# Mutations in a minibinder modelled against a bacterial helix-turn-helix regulator

The site on this bacterial helix-turn-helix transcriptional regulator is chemically mixed. Arginines on its helices and strands lie among aromatic and aliphatic side chains, beside a proline-containing loop. A binder must cover the nonpolar surface while giving hydrogen-bond or charge partners to the polar groups it buries.

Target sequence: MKSNISGCSVEEAMRLLGGRWRLLIASYLIDGPRRFNDLRRDMPGISQRSLTLDLRALEEAGLVKRTVYPTAPVKVEYELTPDGERLKPVVEVMKEFGLWVKGKAPD

Starting sequence of the 80-residue minibinder: PSIREILEGLLFYAVAEIVNIDDETLEKIDRIMRRVERAKSDEELKELARELEKIISSKRVEDESVLSVVKEQFEEIQSQ

Structure prediction before any mutation:
């Protein structure tokens, strides 16, 4: 029972995916594991702090998992969990809307 | 692997694994990352590695099973 929420499922989703970067991060993980610096490079304008905190929020939500490999050098990868794969259709719809937005030509 | 490659891996380890990382620690690590990108000598990279090792050793990490490998890689940097 969600006693302190408006009851709107969109609001519940935004508690998890709110902000500038989280859904975008998920979009870059769709095709497999990525390293921190690969993600940072793919998203010009994201700070190290924002990427760190948003990855940790996605991990806490159970949508992303982090794996540390004891290799030389040490390697850290992030990937979608099975629950996080539920974001794939959400990303696709958001991409379609974003393309529509970009196609609106300012005059 | 080069000193730069080893140190970059350790930087990404730190941002990923430090428990409840605070703003001050994030800023220190970000400053080290930027200095690593600009560094022109192995001696400068070794100094930055010592700064990072101090940060990691003063904090708790999520998965302590990798710490012996992390320590070995800090030692390898200083020995190159």
């Amino acid at each position: 029972m969600k006693s302190n929420i408006s009851g709107c499922s969109v609001e519940e989703a935004m508690r998890l995916l709110g902000g500038r970067w989280r859904l975008l991060i998920a979009s870059y993980l769709i095709d497999g594991p990525r390293r921190f610096n690969d993600l940072r490079r793919d998203m010009p304008g994201i700070s190290q702090r924002s990427l760190t905190l948003d990855l940790r929020a996605l991990e806490e939500a159970g949508l992303v998992k982090r794996t540390v490999y004891p290799t030389a050098p040490v390697k850290v990868e992030y990937e979608l969990t099975p629950d996080g794969e539920r974001l794939k259709p959400v990303v696709e719809v958001m991409k379609e809307f974003g393309l529509w937005v970009k196609g609106k030509a300012p005059d | 692997p080069s000193i730069r490659e080893i140190l970059e891996g350790l930087l990404f380890y730190a941002v990923a694994e430090i428990v409840n990382i605070d703003d001050e620690t994030l800023e220190k690590i970000d400053r080290i990352m930027r200095r690593v990108e600009r560094a022109k000598s192995d001696e400068e990279l070794k100094e930055l590695a010592r700064e990072l090792e101090k940060i990691i050793s003063s904090k708790r990490v999520e998965d302590e099973s990798v710490l012996s490998v992390v320590k070995e890689q800090f030692e390898e940097i200083q020995s190159q």

All structures and binding effects described here are computed predictions, not experimental observations. Each variant is made from, and compared with, the best design so far, called the template. Mutated residues belong to the binder, and the residues they contact belong to the target.

(1) Glutamate 37 is mutated to lysine and glutamine 73 to methionine. Glu37 forms a salt bridge with Arg40, while Gln73 hydrogen-bonds to the backbone of Thr71 and Val74 and rests against Pro73. With both mutations, the modelled complex seems far more loosely bound, and they are discarded. Lys37 finds no stable partner, and Met73 lies against Ala72. Charge reversal near an arginine and the lost hydrogen bonds are both plausible causes.

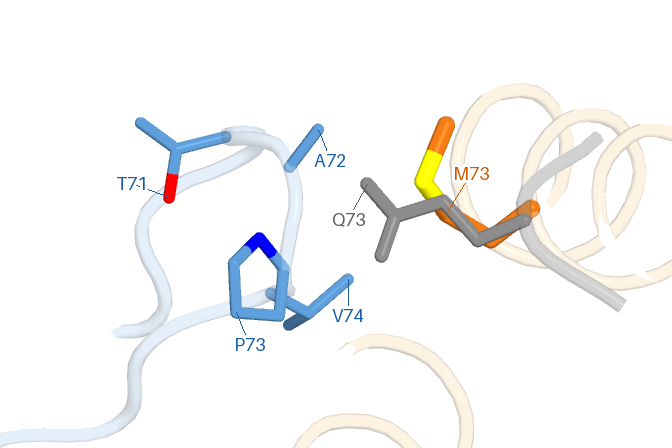
Binder glutamine 73 to methionine beside target Thr71 to Val74, with the old side chain gray, the new one orange and target residues blue. Only one of the repeated predictions is pictured each time, with dashes for its possible hydrogen bonds; the discussion ignores those that don't recur across predictions.

(2) Isoleucine 6, which grazes Pro73 from helix 1, is mutated to arginine. The predicted binding call is no change, so the template stands. Arg6 only brushes Ala72 and Pro73, suggesting a peripheral position. Nearby contacts shift without evident net cost, including loss of the hydrogen bond from binder Gln73 to target Thr71.

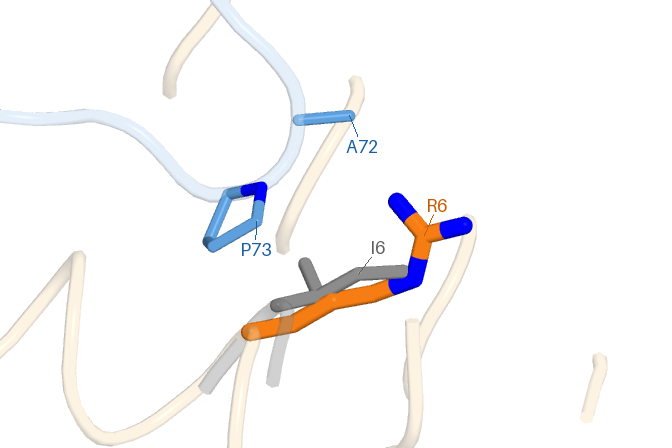
Isoleucine 6 to arginine, with target Ala72 and Pro73.

(3) Methionine 33, in helix 2 against Gln48, is mutated to phenylalanine. It seems from the model that this variant binds about as strongly as the template, which is retained. The ring lies against Arg40 instead, perhaps exchanging one modest contact for another.

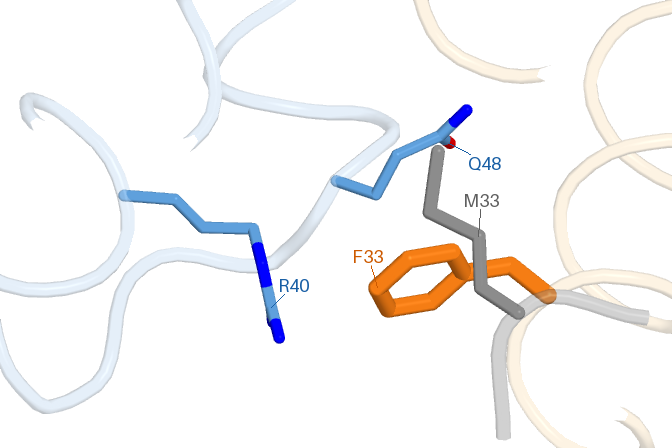
Methionine 33 to phenylalanine, with target Arg40 and Gln48.

(4) Valine 69 is mutated to asparagine and glutamine 73 to valine. Both sit in helix 4, Val69 against Pro70 and Gln73 bonded to the target loop's backbone. It would seem that the pair leaves predicted affinity much lower, and it is dropped. The model cannot place the binder reliably, so new contacts are unknown. Either the lost nonpolar contact or the lost amide at position 73 could be responsible.

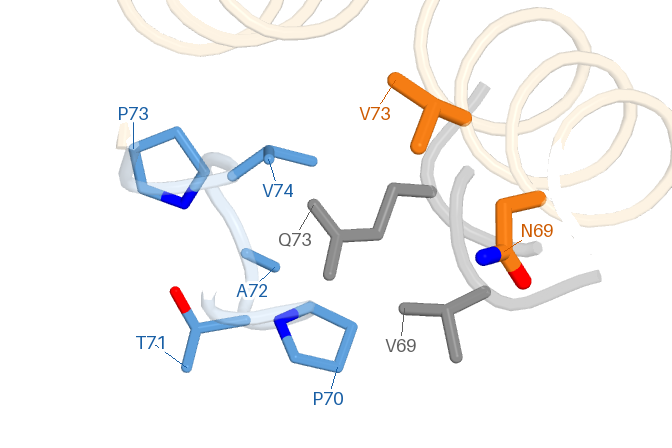
Valine 69 to asparagine and glutamine 73 to valine, with target Pro70 to Val74.

(5) The binder is changed by mutating glutamate 37, the helix 2 partner of Arg40, to aspartate. No net effect on binding is predicted, and glutamate stays. The shorter acid scarcely reaches Arg40, so a close salt bridge appears dispensable, although the negative charge may still help.

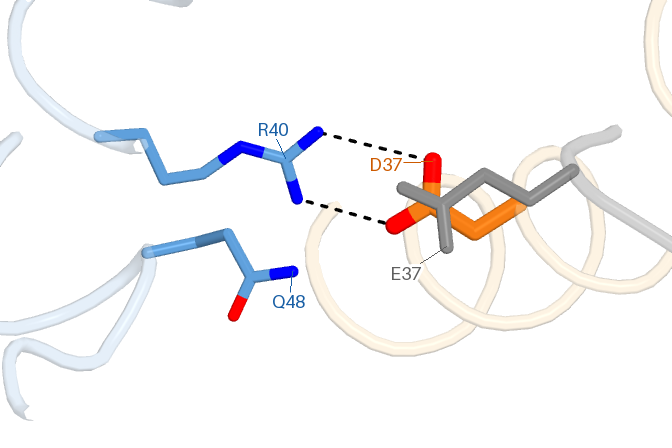
Glutamate 37 to aspartate, with target Arg40 and Gln48.

(6) Alanine 14, in helix 1 and in marginal contact with Arg56, is mutated to glutamine. Following this mutation, the binder is predicted to bind more weakly, and alanine is kept. Gln14 is equally marginal to Arg56, so the contacts do not explain the loss.

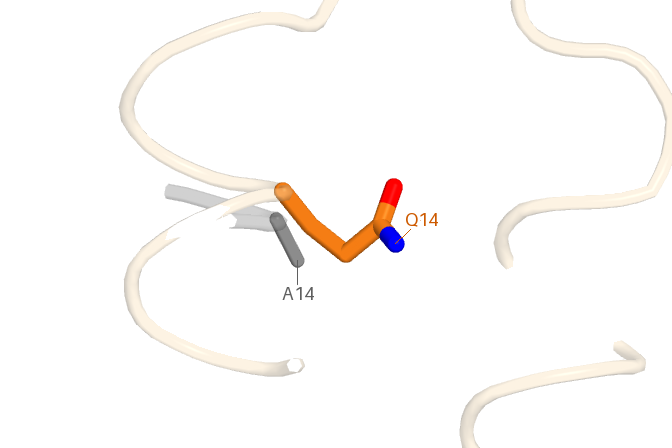
Alanine 14 to glutamine, with no target residue close enough to be drawn.

(7) Methionine 33, the neighbour of Gln48, is mutated to arginine. With this mutation, the modelled complex seems just as tightly bound, and the template is unchanged. Arg33 comes close to the like charge of Arg40 without apparent penalty. Together with the phenylalanine variant, this suggests that position 33 is permissive.

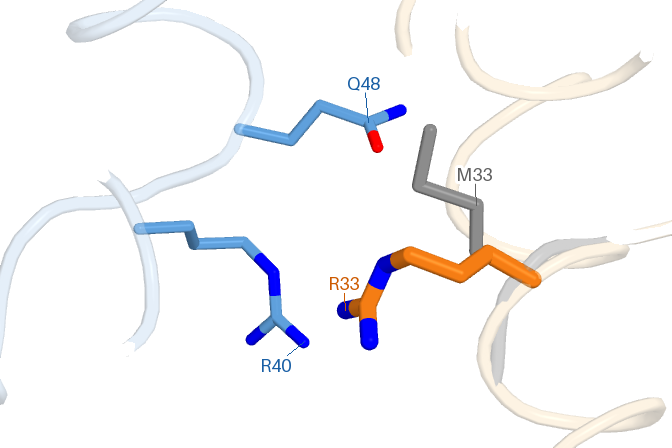
Methionine 33 to arginine, with target Arg40 and Gln48.

(8) Glycine 9, in helix 1 and just within reach of Pro73 and Val74, is mutated to tryptophan. The predicted binding call is a large loss, and the mutation is rejected. The indole meets Arg35, Pro73 and Lys75, but binder Pro1 loses contact with target Pro73. The bulk may disturb how the binder sits against this loop.

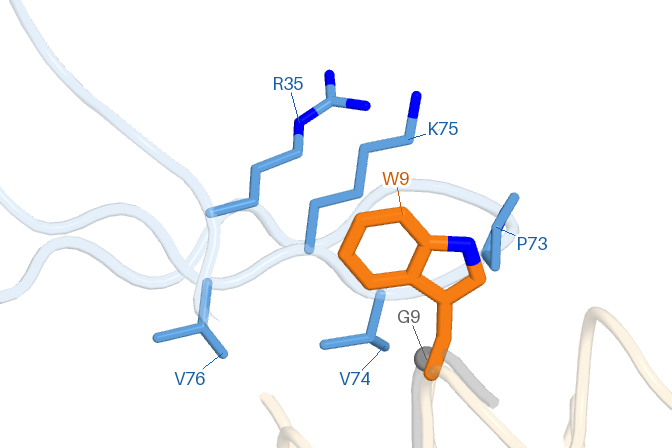
Tryptophan in place of glycine 9, with target Arg35, Pro73, Val74 and Lys75.

(9) Leucine 26 is mutated to threonine and glutamate 62 to aspartate. Leu26 lies in helix 2 against Arg49, Thr52 and Leu53, and loop residue Glu62 grazes Arg66. It seems from the model that this variant binds less strongly than the template, which is kept. Thr26 retains only Arg49, while Asp62 gains a salt bridge with Arg66. Reduced nonpolar packing is a reasonable explanation, but neither mutation is tested alone.

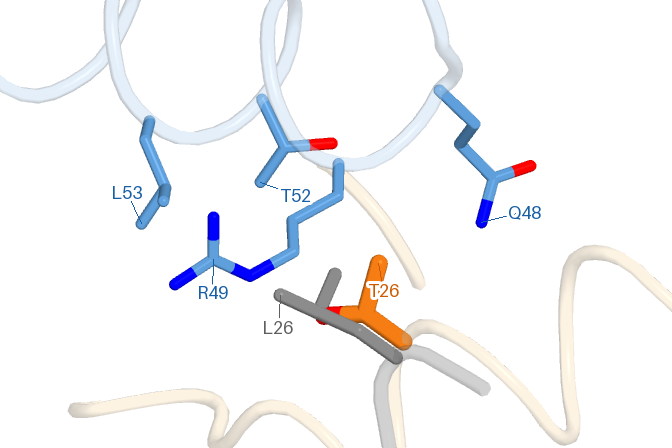
Leucine 26 to threonine, with target Arg49, Thr52 and Leu53.

(10) Alanine 16, in helix 1, is mutated to methionine. Its backbone hydrogen-bonds to Arg56 and Arg66, and its methyl group touches Val76. It would seem that the mutation leaves computed affinity far lower, so it is not adopted. Met16 keeps those bonds and contacts Phe36, Thr52, Arg66, Val76 and Tyr78. The added contacts may reflect crowding where the binder backbone approaches the target closely.

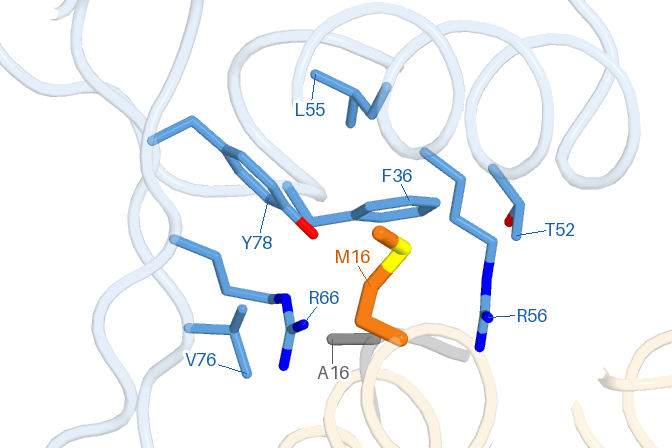
Alanine 16 to methionine, with target residues including Phe36, Arg56, Arg66, Val76 and Tyr78.

(11) The binder is changed by mutating glutamine 73, which bonds to the backbone of Thr71 and Val74, to phenylalanine. The predicted result is impaired binding, and glutamine stays. The ring lies along Pro70, Thr71, Ala72 and Val74 but cannot replace the amide's hydrogen bonds. This isolated mutation suggests that the loop prefers a polar partner, consistent with variants 1 and 4.

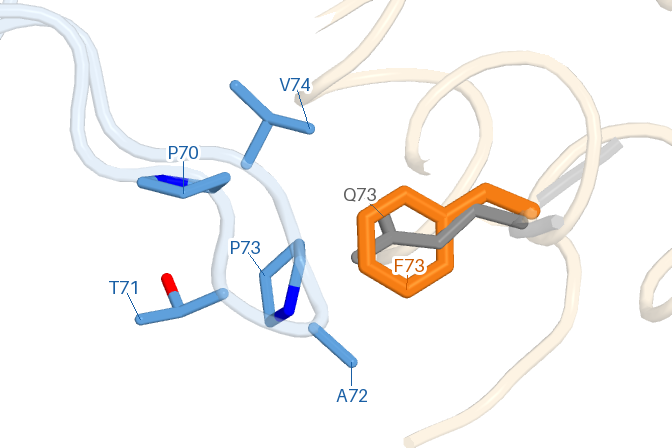
Glutamine 73 to phenylalanine, with target Pro70 to Val74.

(12) Glycine 9, at the edge of Pro73 and Val74, is mutated to tyrosine. Following this mutation, binding is expected to be weaker, and glycine is retained. Tyr9 hydrogen-bonds to Arg35 and touches Pro73 and Lys75, while binder Pro1 again leaves target Pro73. As with tryptophan, the new contacts probably fail to repay the cost of accommodating a ring.

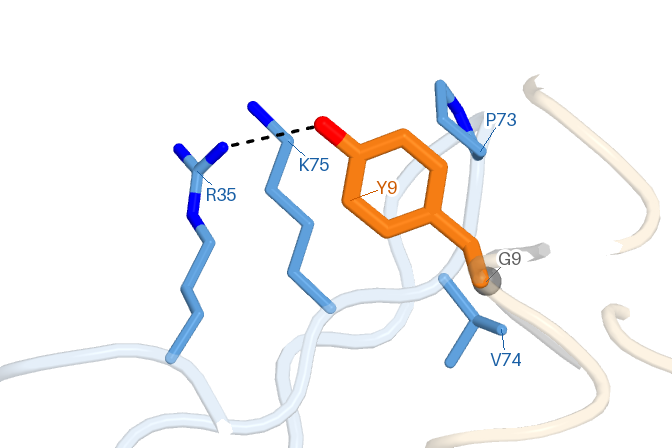
Glycine 9 to tyrosine, with target Arg35, Pro73, Val74 and Lys75.

(13) Glutamate 62, the loop residue that grazes Arg66, is mutated to lysine. With this mutation, the modelled complex seems more tightly bound, and the variant becomes the template. Lys62 forms a salt bridge with Glu59 and lies against Arg66, which binder Ala16 now also packs against. Pairing with Glu59 may outweigh repulsion from nearby Arg56 and Arg66, so an arginine-rich surface need not call for acids everywhere.

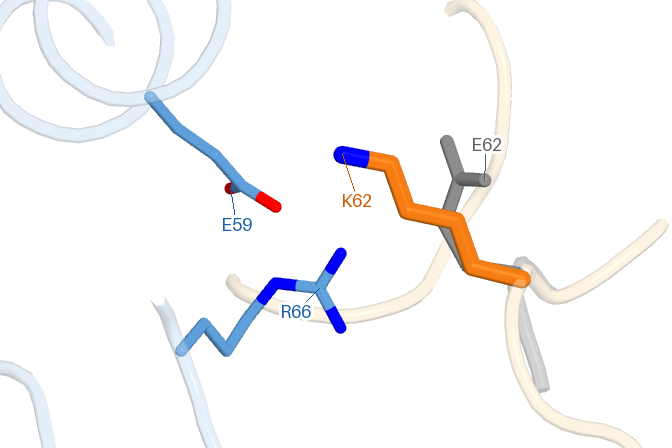
Glutamate 62 to lysine, with target Glu59 and Arg66.

(14) Isoleucine 21, a loop residue resting on Arg56, is mutated to valine. The computed binding call is no change, and the Lys62 template stands. Val21 preserves the contact, so the extra carbon of isoleucine probably contributes little.

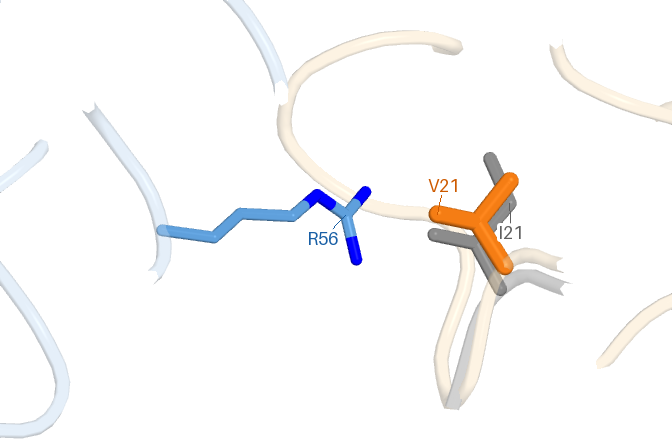
Isoleucine 21 to valine, with target Arg56.

(15) Alanine 16 and aspartate 30 are each mutated to glycine. Ala16 touches Arg66 and Val76 and bonds through its backbone to Arg56 and Arg66, whereas Asp30, in helix 2, only skims Gln48. It seems from the model that this variant binds more strongly than the template, and both mutations are carried forward. Gly16 keeps only the backbone bond to Arg66, against which binder Glu17 now packs and binder Lys62 no longer does. Gly30 remains marginal. Relief of crowding at position 16 would fit the methionine result, but neither glycine can be credited alone.

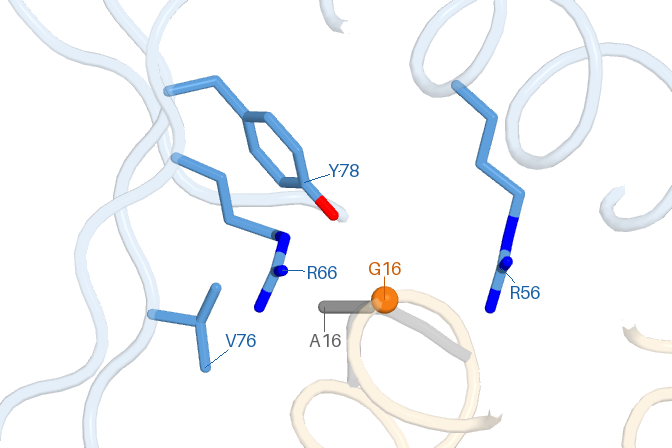
Alanine 16 to glycine, with target Arg56, Arg66, Val76 and Tyr78.

(16) Glutamate 17, in helix 1, is mutated to isoleucine. Glu17 forms a salt bridge with Arg66 and packs against both Arg66 and Val68. It would seem that this leaves predicted affinity much lower, and the mutation is discarded. Ile17 makes only glancing contact with Arg56, Arg66 and Val68. The branched hydrocarbon apparently replaces neither the charge nor the fit of glutamate.

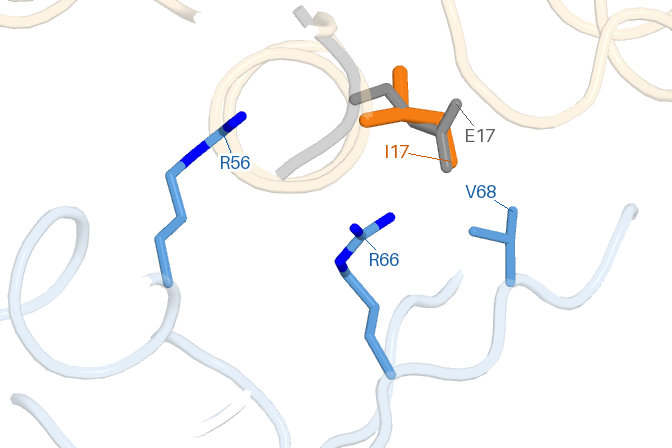
Glutamate 17 to isoleucine, with target Arg56, Arg66 and Val68.

(17) The binder is changed by mutating isoleucine 6 to methionine and phenylalanine 12 to histidine. In helix 1, Ile6 grazes Pro73 and Phe12 lies against Phe36 and Asn37. No net effect on binding is predicted, and neither is kept. Met6 stays peripheral, while His12 preserves the ring contacts, reaches Val76 and hydrogen-bonds to Asn37. Backbone bonding to Arg66 moves from binder Gly16 to binder His12 and Tyr13, so gains and losses may cancel.

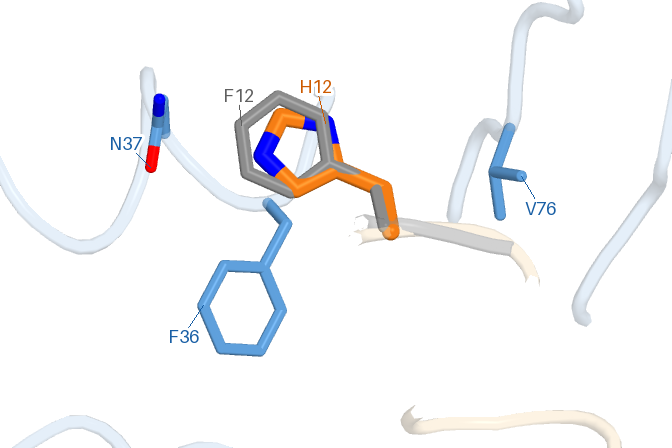
Phenylalanine 12 to histidine, with target Phe36, Asn37 and Val76.

(18) Phenylalanine 12, against Phe36 and Asn37, is mutated to tyrosine, and glycine 30, near Gln48, to leucine. Following these mutations, the binder is predicted to bind as strongly as before, and the template stands. Tyr12 keeps the ring contacts and hydrogen-bonds to Asn37, while Leu30 meets Gln48 and Arg49. Backbone bonding to Arg66 shifts as in variant 17, and binder Val15 leaves target Phe36, possibly offsetting the additions.

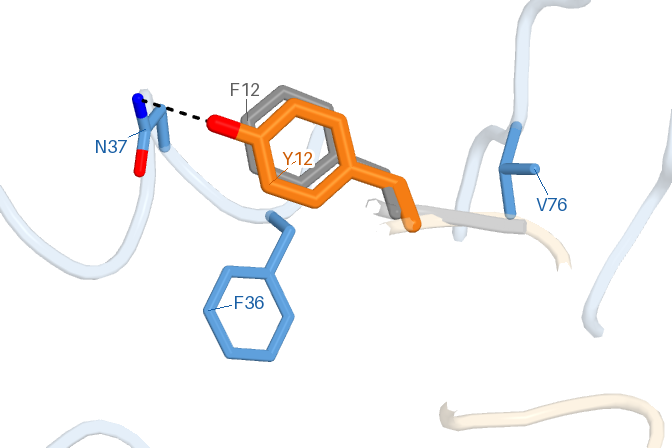
Phenylalanine 12 to tyrosine, with target Phe36, Asn37 and Val76.

The best design overall is variant 15, carrying glutamate 62 to lysine, alanine 16 to glycine and aspartate 30 to glycine. It is predicted to bind better than the starting design, and its interface is modelled with confidence.

Final sequence: PSIREILEGLLFYAVGEIVNIDDETLEKIGRIMRRVERAKSDEELKELARELEKIISSKRVKDESVLSVVKEQFEEIQSQ

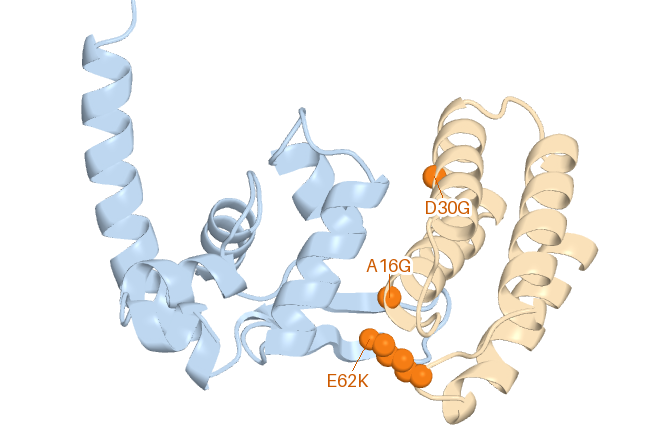
The final complex, with the target pale blue, the binder pale orange and side chains that differ from the start as orange spheres.

The predictions favor a close fit between the end of binder helix 1 and the target's arginines. Binder Glu17 supplies an acid for target Arg66, while the backbone of binder Val15, Gly16 and Ile18 bonds to target Arg56 or Arg66. Binder positions 9, 14 and 16 are best kept small. Target Glu59 is suited by lysine at binder position 62, and the target loop at Thr71 and Val74 by the amide of binder Gln73.

Around these, the models support a ring at binder position 12 against target Phe36 and Asn37, and isoleucine or valine at 21 against target Arg56. Evidence for binder Leu26, binder Val69 and avoiding lysine at 37 is less certain because it comes from paired mutations. Binder positions 6, 30 and 33 appear tolerant. The changes to avoid are bulky side chains at 9 and 16, glutamine at 14, and nonpolar replacements at 17 and 73. On this surface, additional contacts alone do not signal stronger predicted binding.